# Side-chain changes in a minibinder against a Eubacteriales anti-sigma factor antagonist

Target sequence: MFFCKSFEFILFSRGEKMKISYENSSGSLMIRLIGDVDDNGIIKARQDIDRLLEKERYYEVVFDFSGVSFMDSTGIGMLLGRYKKLEKLSVPMYVTGTNKQVDKVFFTSGIYEIICKLA

Starting binder sequence: PALFDGLTEDELVELFKTVHERAVESYRRENGRAPSEEELQDFRGARRREVQRDIRRLARRIRRQQ

Co-folded model of the target and the binder:
């Protein structure tokens, strides 16, 4: 199905630069991802997230995917890296706001075996 | 205990790629064909303990190689 392959490439190439926003509610640090999660945006997002994790004080971290329409495997590496850092600090990490495409990526990759999704 | 302590981010990505590949192979062995993404999701959901066991085994193996 040539049409399906073309559609898949078009979706991948439509990614916008990824941004983050955050809110720290008395130690519950929510980091909201905005835009497509792909190679183009992930490097800066990693640096910004790491800066937040170094400067903020928290007892838990929540990654909010409500602003994410599409995600590929580059997001898996980013999440796993932060999970490892937070696990070492005994700080729980959660995800929330995932759409069906992101849920599928997390289910098939095995992320949900180690990271809990919040309602 | 920190399950992934001592593993690099690249090693974690490879670990989860291996877990994915093993699930696909297990499905193919049982069903005689490659799974769709939805079929794989259902298959792994039904075998959650096996997947978690694979994650633990692979993490330990990678650590031993360091």
């Amino acid at each position: 199905m040539f049409f399906c392959k073309s559609f898949e490439f078009i979706l991948f190439s439509r990614g916008e630069k990824m941004k983050i926003s955050y809110e720290n509610s008395s130690g519950s640090l929510m980091i909201r991802l905005i835009g497509d999660v792909d190679d183009n945006g992930i490097i800066k997002a990693r640096q910004d997230i790491d800066r937040l994790l170094e400067k903020e004080r928290y007892y838990e971290v929540v990654f909010d995917f409500s602003g994410v329409s599409f995600m590929d495997s580059t997001g898996i590496g980013m999440l796993l890296g932060r999970y490892k850092k937070l696990e070492k600090l005994s700080v729980p990490m959660y995800v929330t706001g995932t759409n069906k495409q992101v849920d599928k990526v997390f289910f098939t990759s095995g992320i949900y075996e180690i990271i809990c999704k919040l309602a | 205990p920190a399950l992934f302590d001592g593993l690099t981010e690249d090693e974690l990505v490879e670990l989860f790629k291996t877990v994915h590949e093993r699930a696909v192979e297990s499905y193919r062995r049982e069903n005689g064909r490659a799974p769709s993404e939805e079929e794989l999701q259902d298959f792994r959901g039904a075998r959650r303990r096996e997947v978690q066991r694979d994650i633990r085994r692979l993490a330990r193996r990678i650590r031993r190689q360091q």

The target was an anti-sigma factor antagonist from Eubacteriales. Its largely helical site combined nonpolar residues (Leu80, Tyr83, Phe107, Ile114) with charged ones (Arg46, Arg82, Lys84, Glu87, Lys88, Glu113). The 66-residue binder approached it with an N-terminal loop and three helices.

Every structure and binding outcome here was computed, not measured. Each variant was made from, and compared with, the best binder so far, called the parent.

## Starting contacts of the loop and three helices

Variant 1 combined Ala2Asn, Phe16Thr and Arg48Asn. In the parent, loop residue Ala2 touched target Glu87, Phe16 in helix 1 lay against target Leu80, Ser109, Gly110 and Ile114, and Arg48 in helix 3 hydrogen-bonded to the backbone of target Tyr112. Predicted affinity was far lower, and no reliable pose emerged. A small, polar threonine may have left the nonpolar patch underfilled, although the three effects could not be separated.

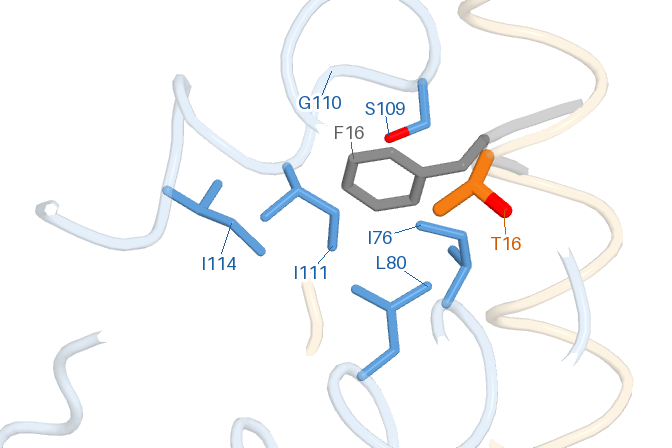
Phe16Thr laid onto the parent's pose near target Leu80, Ser109, Gly110 and Ile114, with the old side chain gray, the new one orange and target residues blue. In every panel, a dashed line is a polar contact in that particular model; a bond that most other predictions lack is treated as absent in the text.

Variant 2 carried Ala2Val, Gln41Leu in helix 2 and Ile55Arg in helix 3, replacing residues that touched target Glu87, Phe107 and Glu113, respectively. It underperformed in silico and could not be placed with confidence. Arginine might have been expected to pair with target Glu113, but without a dependable structure the cause remained open.

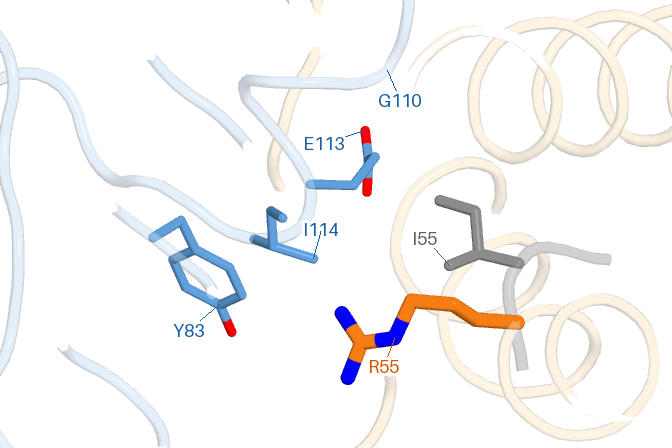
Ile55Arg with target Tyr83, Gly110, Glu113 and Ile114.

Variant 3 introduced Asp5Glu, Glu37Leu and Ile55Asn. Loop residue Asp5 and helix 2 residue Glu37 had formed salt bridges with target Lys88 and Lys104, respectively, while Ile55 rested on target Glu113. Predicted affinity fell sharply, leaving the binding mode uncertain. Removing one charge partner and lengthening another may have contributed, as may asparagine's poor fit to helices.

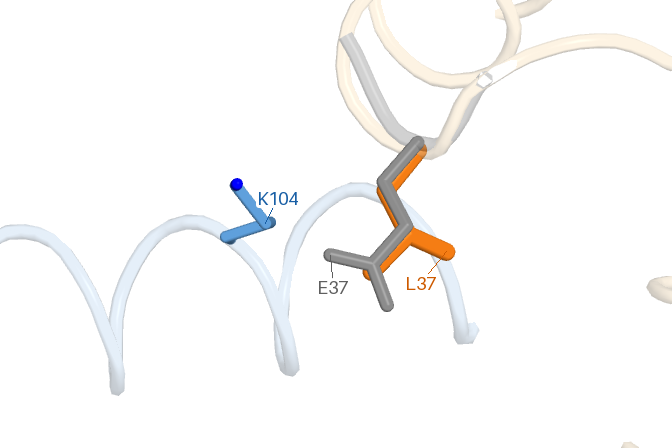
Glu37Leu laid onto the parent's pose beside target Lys104.

Variant 4 made the single change Ala2Gly, removing the methyl group beside target Glu87. Predicted affinity was essentially unchanged, and the parent was retained. Gly2 only grazed target Lys88, suggesting that the alanine contact had contributed little.

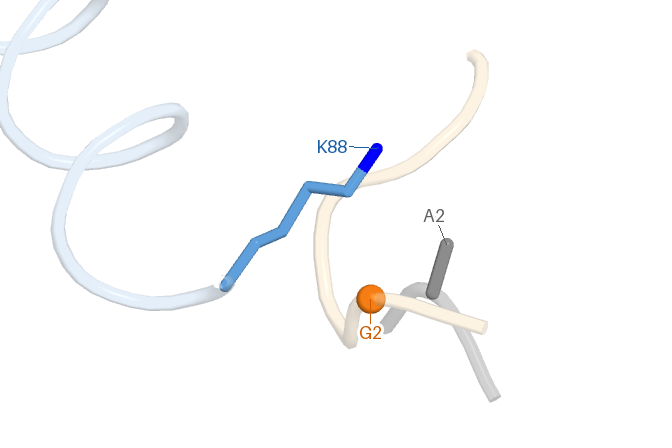
Ala2Gly near target Lys88, with the parent laid onto the variant's pose.

Variant 5 paired Leu12Asn with Glu37Val. Leu12, in helix 1, had nestled against target Leu80 and Lys84, and Glu37 had paired with target Lys104. The variant underperformed by a wide margin in silico and gave no trustworthy pose. A polar amide probably suited the hydrocarbon surface around Leu12 poorly, though losing the acid at binder position 37 could also have mattered.

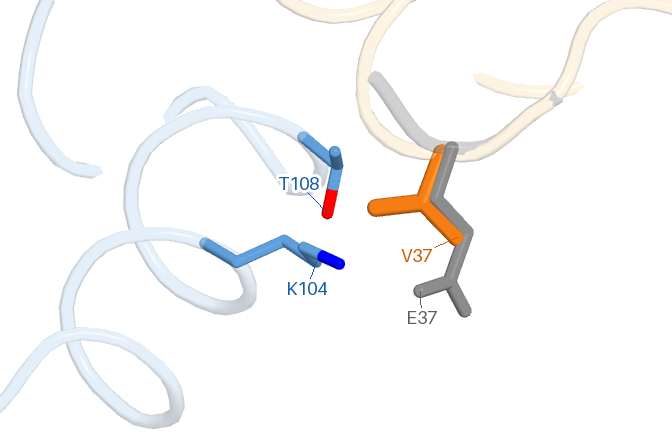
Glu37Val laid onto the parent's pose near target Lys104 and Thr108.

In variant 6, Asp5Trp replaced the salt-bridge partner of target Lys88, and Gln41Trp replaced a neighbor of target Phe107. Predicted affinity was much lower. No convincing complex was obtained, perhaps because of the lost charge or the bulk of either indole ring.

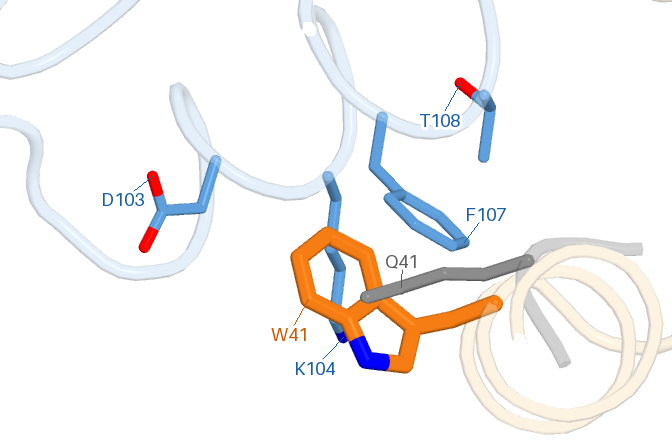
Gln41Trp with target Asp103, Lys104, Phe107 and Thr108.

## The target's Phe107 region and the binder's periphery

Variant 7 combined Leu40Phe in helix 2 with Arg60Glu in helix 3, where neither original residue consistently reached the target. It outperformed the starting design in silico and became the parent. Phe40 brushed target Thr108, while Glu60 stayed out of the interface. These contacts hardly explained the gain, although glutamate might have stabilized the arginine-rich helix.

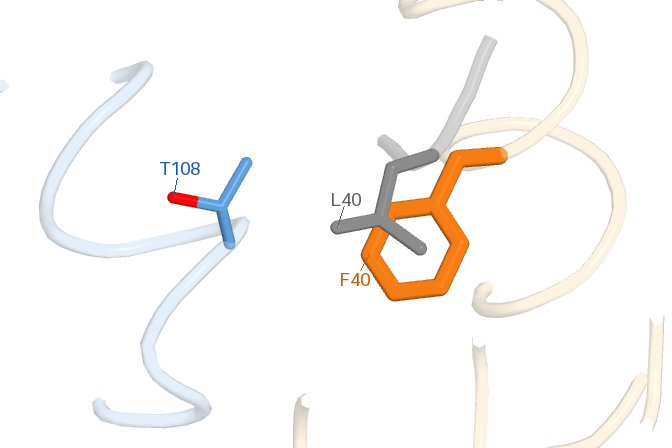
Leu40Phe beside target Thr108.

Variant 8 carried only Phe16Met, at a residue lying against target Leu80, Gly110 and Ile114. Predicted affinity was far higher, and the change was kept. Met16 retained those neighbors and added target Glu113. Binder Val13 now reached target Ile76, and binder His20 moved its hydrogen bond from the backbone of target Thr108 to that of Phe107. The Ala2 contact with target Glu87 and the Glu37 bridge to target Lys104 lapsed. Flexible methionine probably let helix 1 settle better than the rigid ring had.

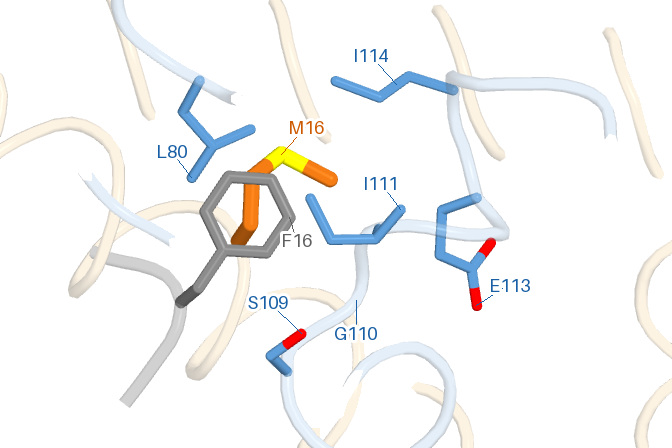
Phe16Met among target Leu80, Gly110, Glu113 and Ile114.

Variant 9 joined Ala23Arg, at a helix 1 residue just reaching target Glu113, with Glu37Phe, at one now resting on target Phe107. It performed about the same in silico and was not carried forward. Arg23 formed a salt bridge with target Glu113, and Phe37 met target Asp103, Phe107 and Tyr112. However, binder Arg44 lost its own bridge to that glutamate, so the new pairing may merely have replaced an old one.

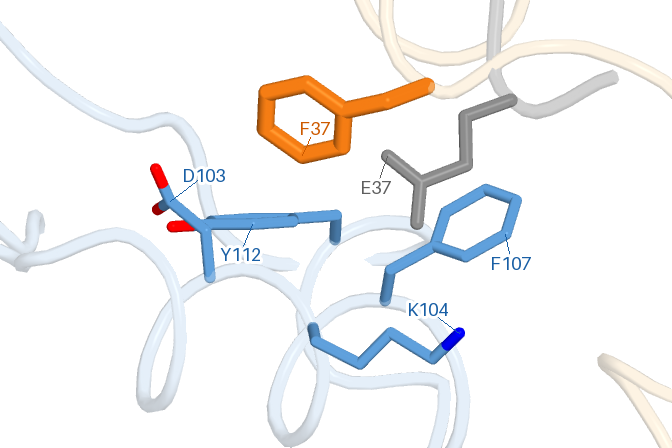
Glu37Phe with target Asp103, Lys104, Phe107 and Tyr112.

Variant 10 combined Ala2Gly with Leu58Glu. Ala2 had skimmed target Glu87 and Lys88, whereas Leu58 in helix 3 had no lasting contact. Predicted affinity rose, making this the parent. Gly2 grazed target Glu87 and Glu58 remained outside the interface, while binder His20 and Phe40 gained contacts with target Gly110 and Glu113, respectively. Because Ala2Gly alone had been neutral in an earlier parent, replacing a possibly exposed leucine with a charged residue was a plausible but unproven explanation.

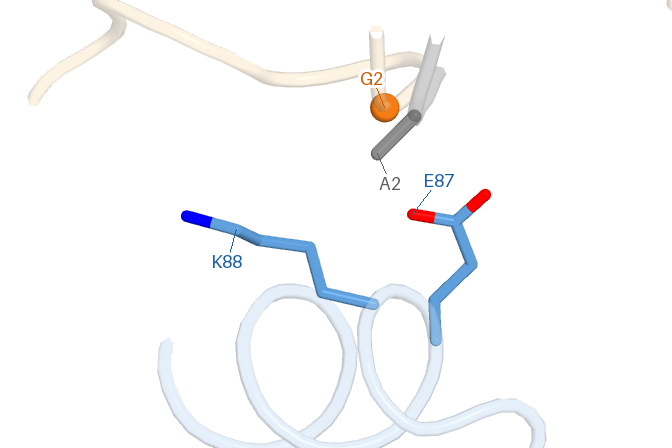
Ala2Gly with target Glu87 and Lys88.

Variant 11 introduced Phe40Val, Gln41Asn and Arg48Tyr. Phe40 had leaned on target Phe107 and Glu113, Gln41 had lightly touched target Phe107 and Tyr112, and Arg48 had hydrogen-bonded to the backbone of target Glu113. The variant outperformed the parent in silico, and all three changes were kept.

Val40 retained its predecessor's neighbors and added target Tyr112. Asn41 hydrogen-bonded to the backbone of target Tyr112, Ile115 and Lys117 and touched Cys116, while Tyr48 scarcely reached target Glu113. The smaller side chains at 40 and 41 may have let helix 2 approach the target's backbone, although no change was tested alone.

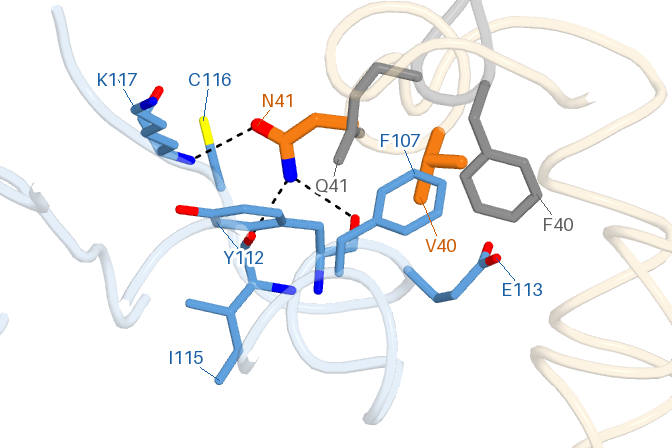
Gln41Asn and Phe40Val near target Phe107, Tyr112, Glu113, Ile115, Cys116 and Lys117, with the parent laid onto the variant's pose.

## The helix 1 face and flanking contacts

Variant 12 carried Leu12Glu, Arg47Lys and Ile55Pro. Leu12 had contacted target Leu80 and Lys84; in helix 3, Arg47 had formed a salt bridge with target Glu113 and Ile55 had grazed target Ile114. Predicted affinity dropped steeply, with no dependable pose. Placing a charge against target Leu80 and a proline within a helix were both plausible causes.

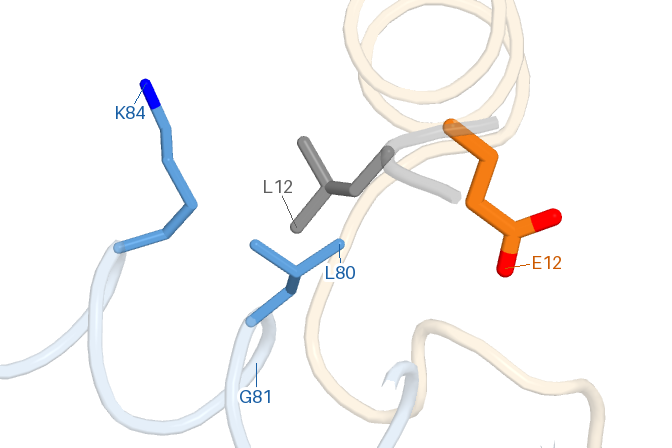
Leu12Glu with target Leu80, Gly81 and Lys84.

Variant 13 paired Leu12Pro, at the same nonpolar contact, with Glu37Asp. Glu37 by then touched target Tyr112 and bridged to Lys117, while lying near the like-charged target Asp103. The pair greatly underperformed in silico, and the binder's placement was unresolved. Proline probably disturbed helix 1, and the shorter acid may have reached its lysine partner less easily.

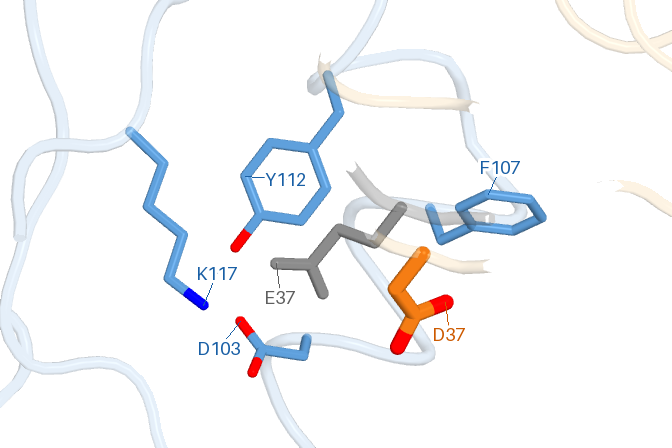
Glu37Asp laid onto the parent's pose near target Asp103, Phe107, Tyr112 and Lys117.

Variant 14 combined Leu3Phe with Met16Glu. Loop residue Leu3 had made a backbone hydrogen bond to target Glu87, and Met16 had lain against target Leu80, Glu113 and Ile114. Far lower predicted affinity followed, without a credible pose. A carboxylate would probably be unwelcome between nonpolar residues and another glutamate, though a cost from Leu3Phe could not be excluded.

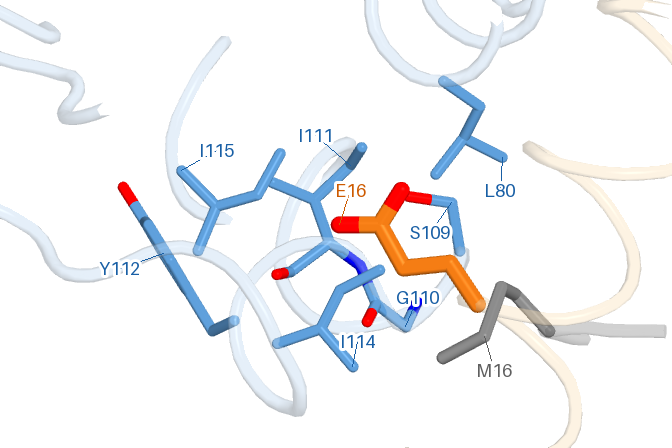
Met16Glu laid onto the parent's pose near target Leu80, Gly110 and Ile114.

In variant 15, Leu12Met altered the contact with target Leu80 and Lys84, and Tyr48Pro replaced a residue in marginal contact with target Glu113. Predicted affinity was much lower. Met12 kept both neighbors, whereas Pro48 made no consistent contact. This pointed toward proline straining helix 3, without establishing that methionine was harmless.

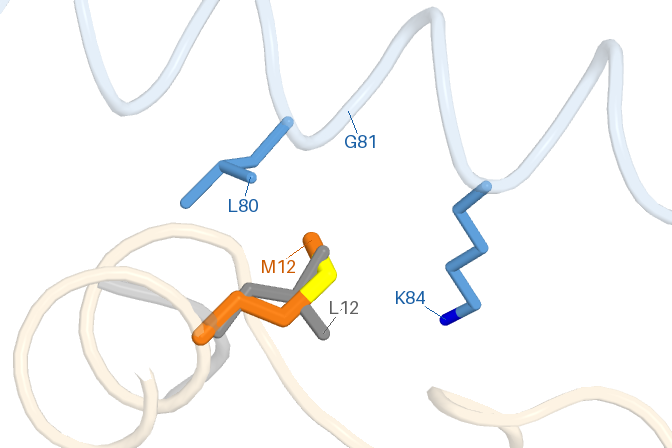
Leu12Met with target Leu80, Gly81 and Lys84.

Variant 16 introduced Leu3Asn, Glu9Leu and Val40His. Leu3 had bonded through its backbone to target Glu87. Glu9 in helix 1 had bridged target Arg46 and Arg82 while lying over Gly77 and Gly81, and Val40 had touched target Phe107, Tyr112 and Glu113. In silico, the variant underperformed severely and found no reliable placement. Leucine could not pair with the arginines, a likely cost, and histidine may have crowded the valine's site.

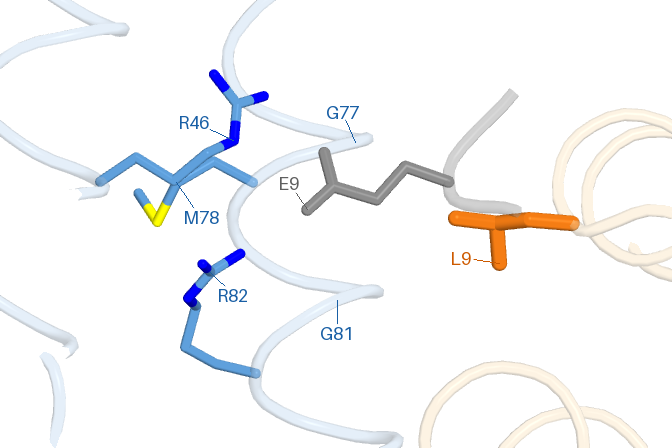
Glu9Leu laid onto the parent's pose near target Arg46, Gly77, Gly81 and Arg82.

## Helix 2 and the following loop

Variant 17 made the single change Phe43Trp, at a loop residue lying along target Tyr112 through Cys116. Predicted affinity was far lower. The pose shifted, Trp43 had no lasting target contact, and binder His20 and Glu37 no longer rested on target Glu113 and Tyr112, respectively. The larger ring apparently did not fit where phenylalanine had.

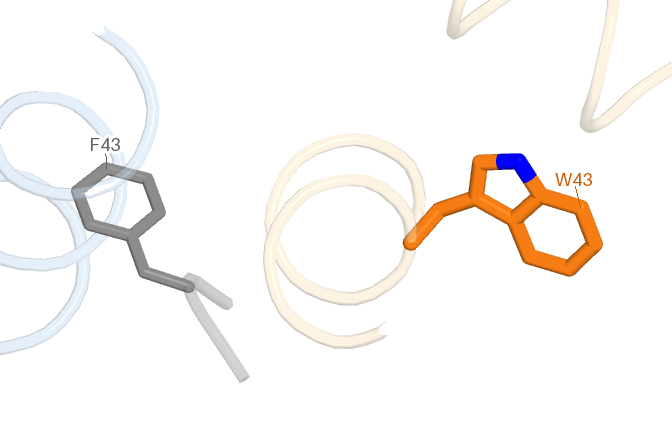
Phe43Trp, with the parent laid onto the variant's pose.

Variant 18 combined Glu37Asp, at the partner of target Tyr112 and Lys117, with Phe43Leu, at the ring covering target Tyr112 through Cys116. It fell far short of the parent in silico. Asp37 only brushed target Lys104 and Phe107, Leu43 left the interface, and binder Val40 lost target Tyr112. Together with the tryptophan result, this suggested a need for phenylalanine's size and shape, although the shortened acid may have shared responsibility.

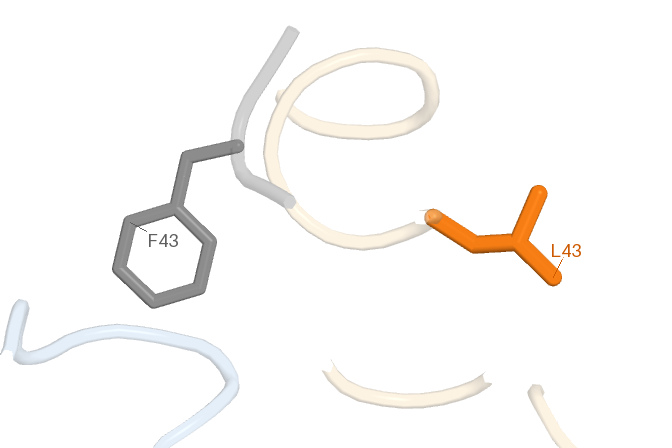
Phe43Leu, with the parent laid onto the variant's pose.

Variant 19 carried only Asn41Trp, replacing the amide bonded to the backbone of target Tyr112, Ile115 and Lys117. Predicted affinity decreased greatly. Trp41 held no steady contact, binder Glu37 lost target Tyr112 and Lys117, and binder Val40 lost target Glu113. The bulky indole probably could neither reproduce the hydrogen bonds nor let helix 2 sit as before.

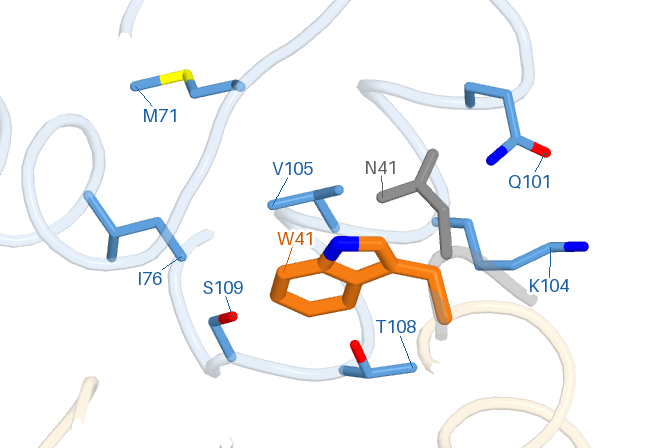
Asn41Trp with target Met71, Ile76, Lys104 and Thr108, the parent being laid onto the variant's pose.

## The interface as a whole

Variant 11 was the best design overall, with a confidently modelled interface and far higher predicted affinity than the start. It carried Ala2Gly, Phe16Met, Leu40Val, Gln41Asn, Arg48Tyr, Leu58Glu and Arg60Glu.

Final binder sequence: PGLFDGLTEDELVELMKTVHERAVESYRRENGRAPSEEEVNDFRGARYREVQRDIRREAERIRRQQ

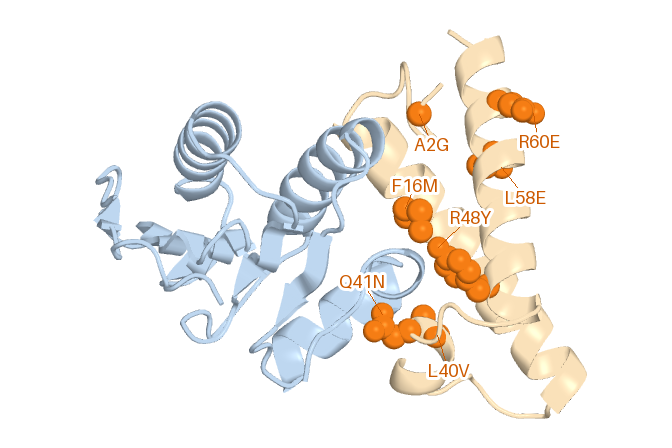
The final complex, with the target pale blue, the binder pale orange and side chains that differ from the start as orange spheres.

On binder helix 1, the predictions favored nonpolar side chains facing target Leu80: leucine at 12 and flexible methionine at 16, the only improvement traced to a single change. Polar contacts flanked them, with Glu9 pairing with target Arg46 and Arg82, and His20 bonding to the backbone of target Phe107.

Against target Phe107 through Lys117, they favored a compact valine at binder position 40, a small hydrogen-bonding amide at 41 and phenylalanine at 43. Binder Asp5, Glu37 and Arg47 complemented target Lys88, Lys117 and Glu113, respectively, although none was changed alone and Glu37 was replaced in one neutral variant. Glutamates at the noncontacting binder positions 58 and 60 accompanied gains.

The predictions most clearly disfavored tryptophan at binder positions 41 and 43. Evidence from combined changes also argued against polar or charged residues at 12 and 16, loss of the acid at 9, a shorter acid at 37, and proline within the helices.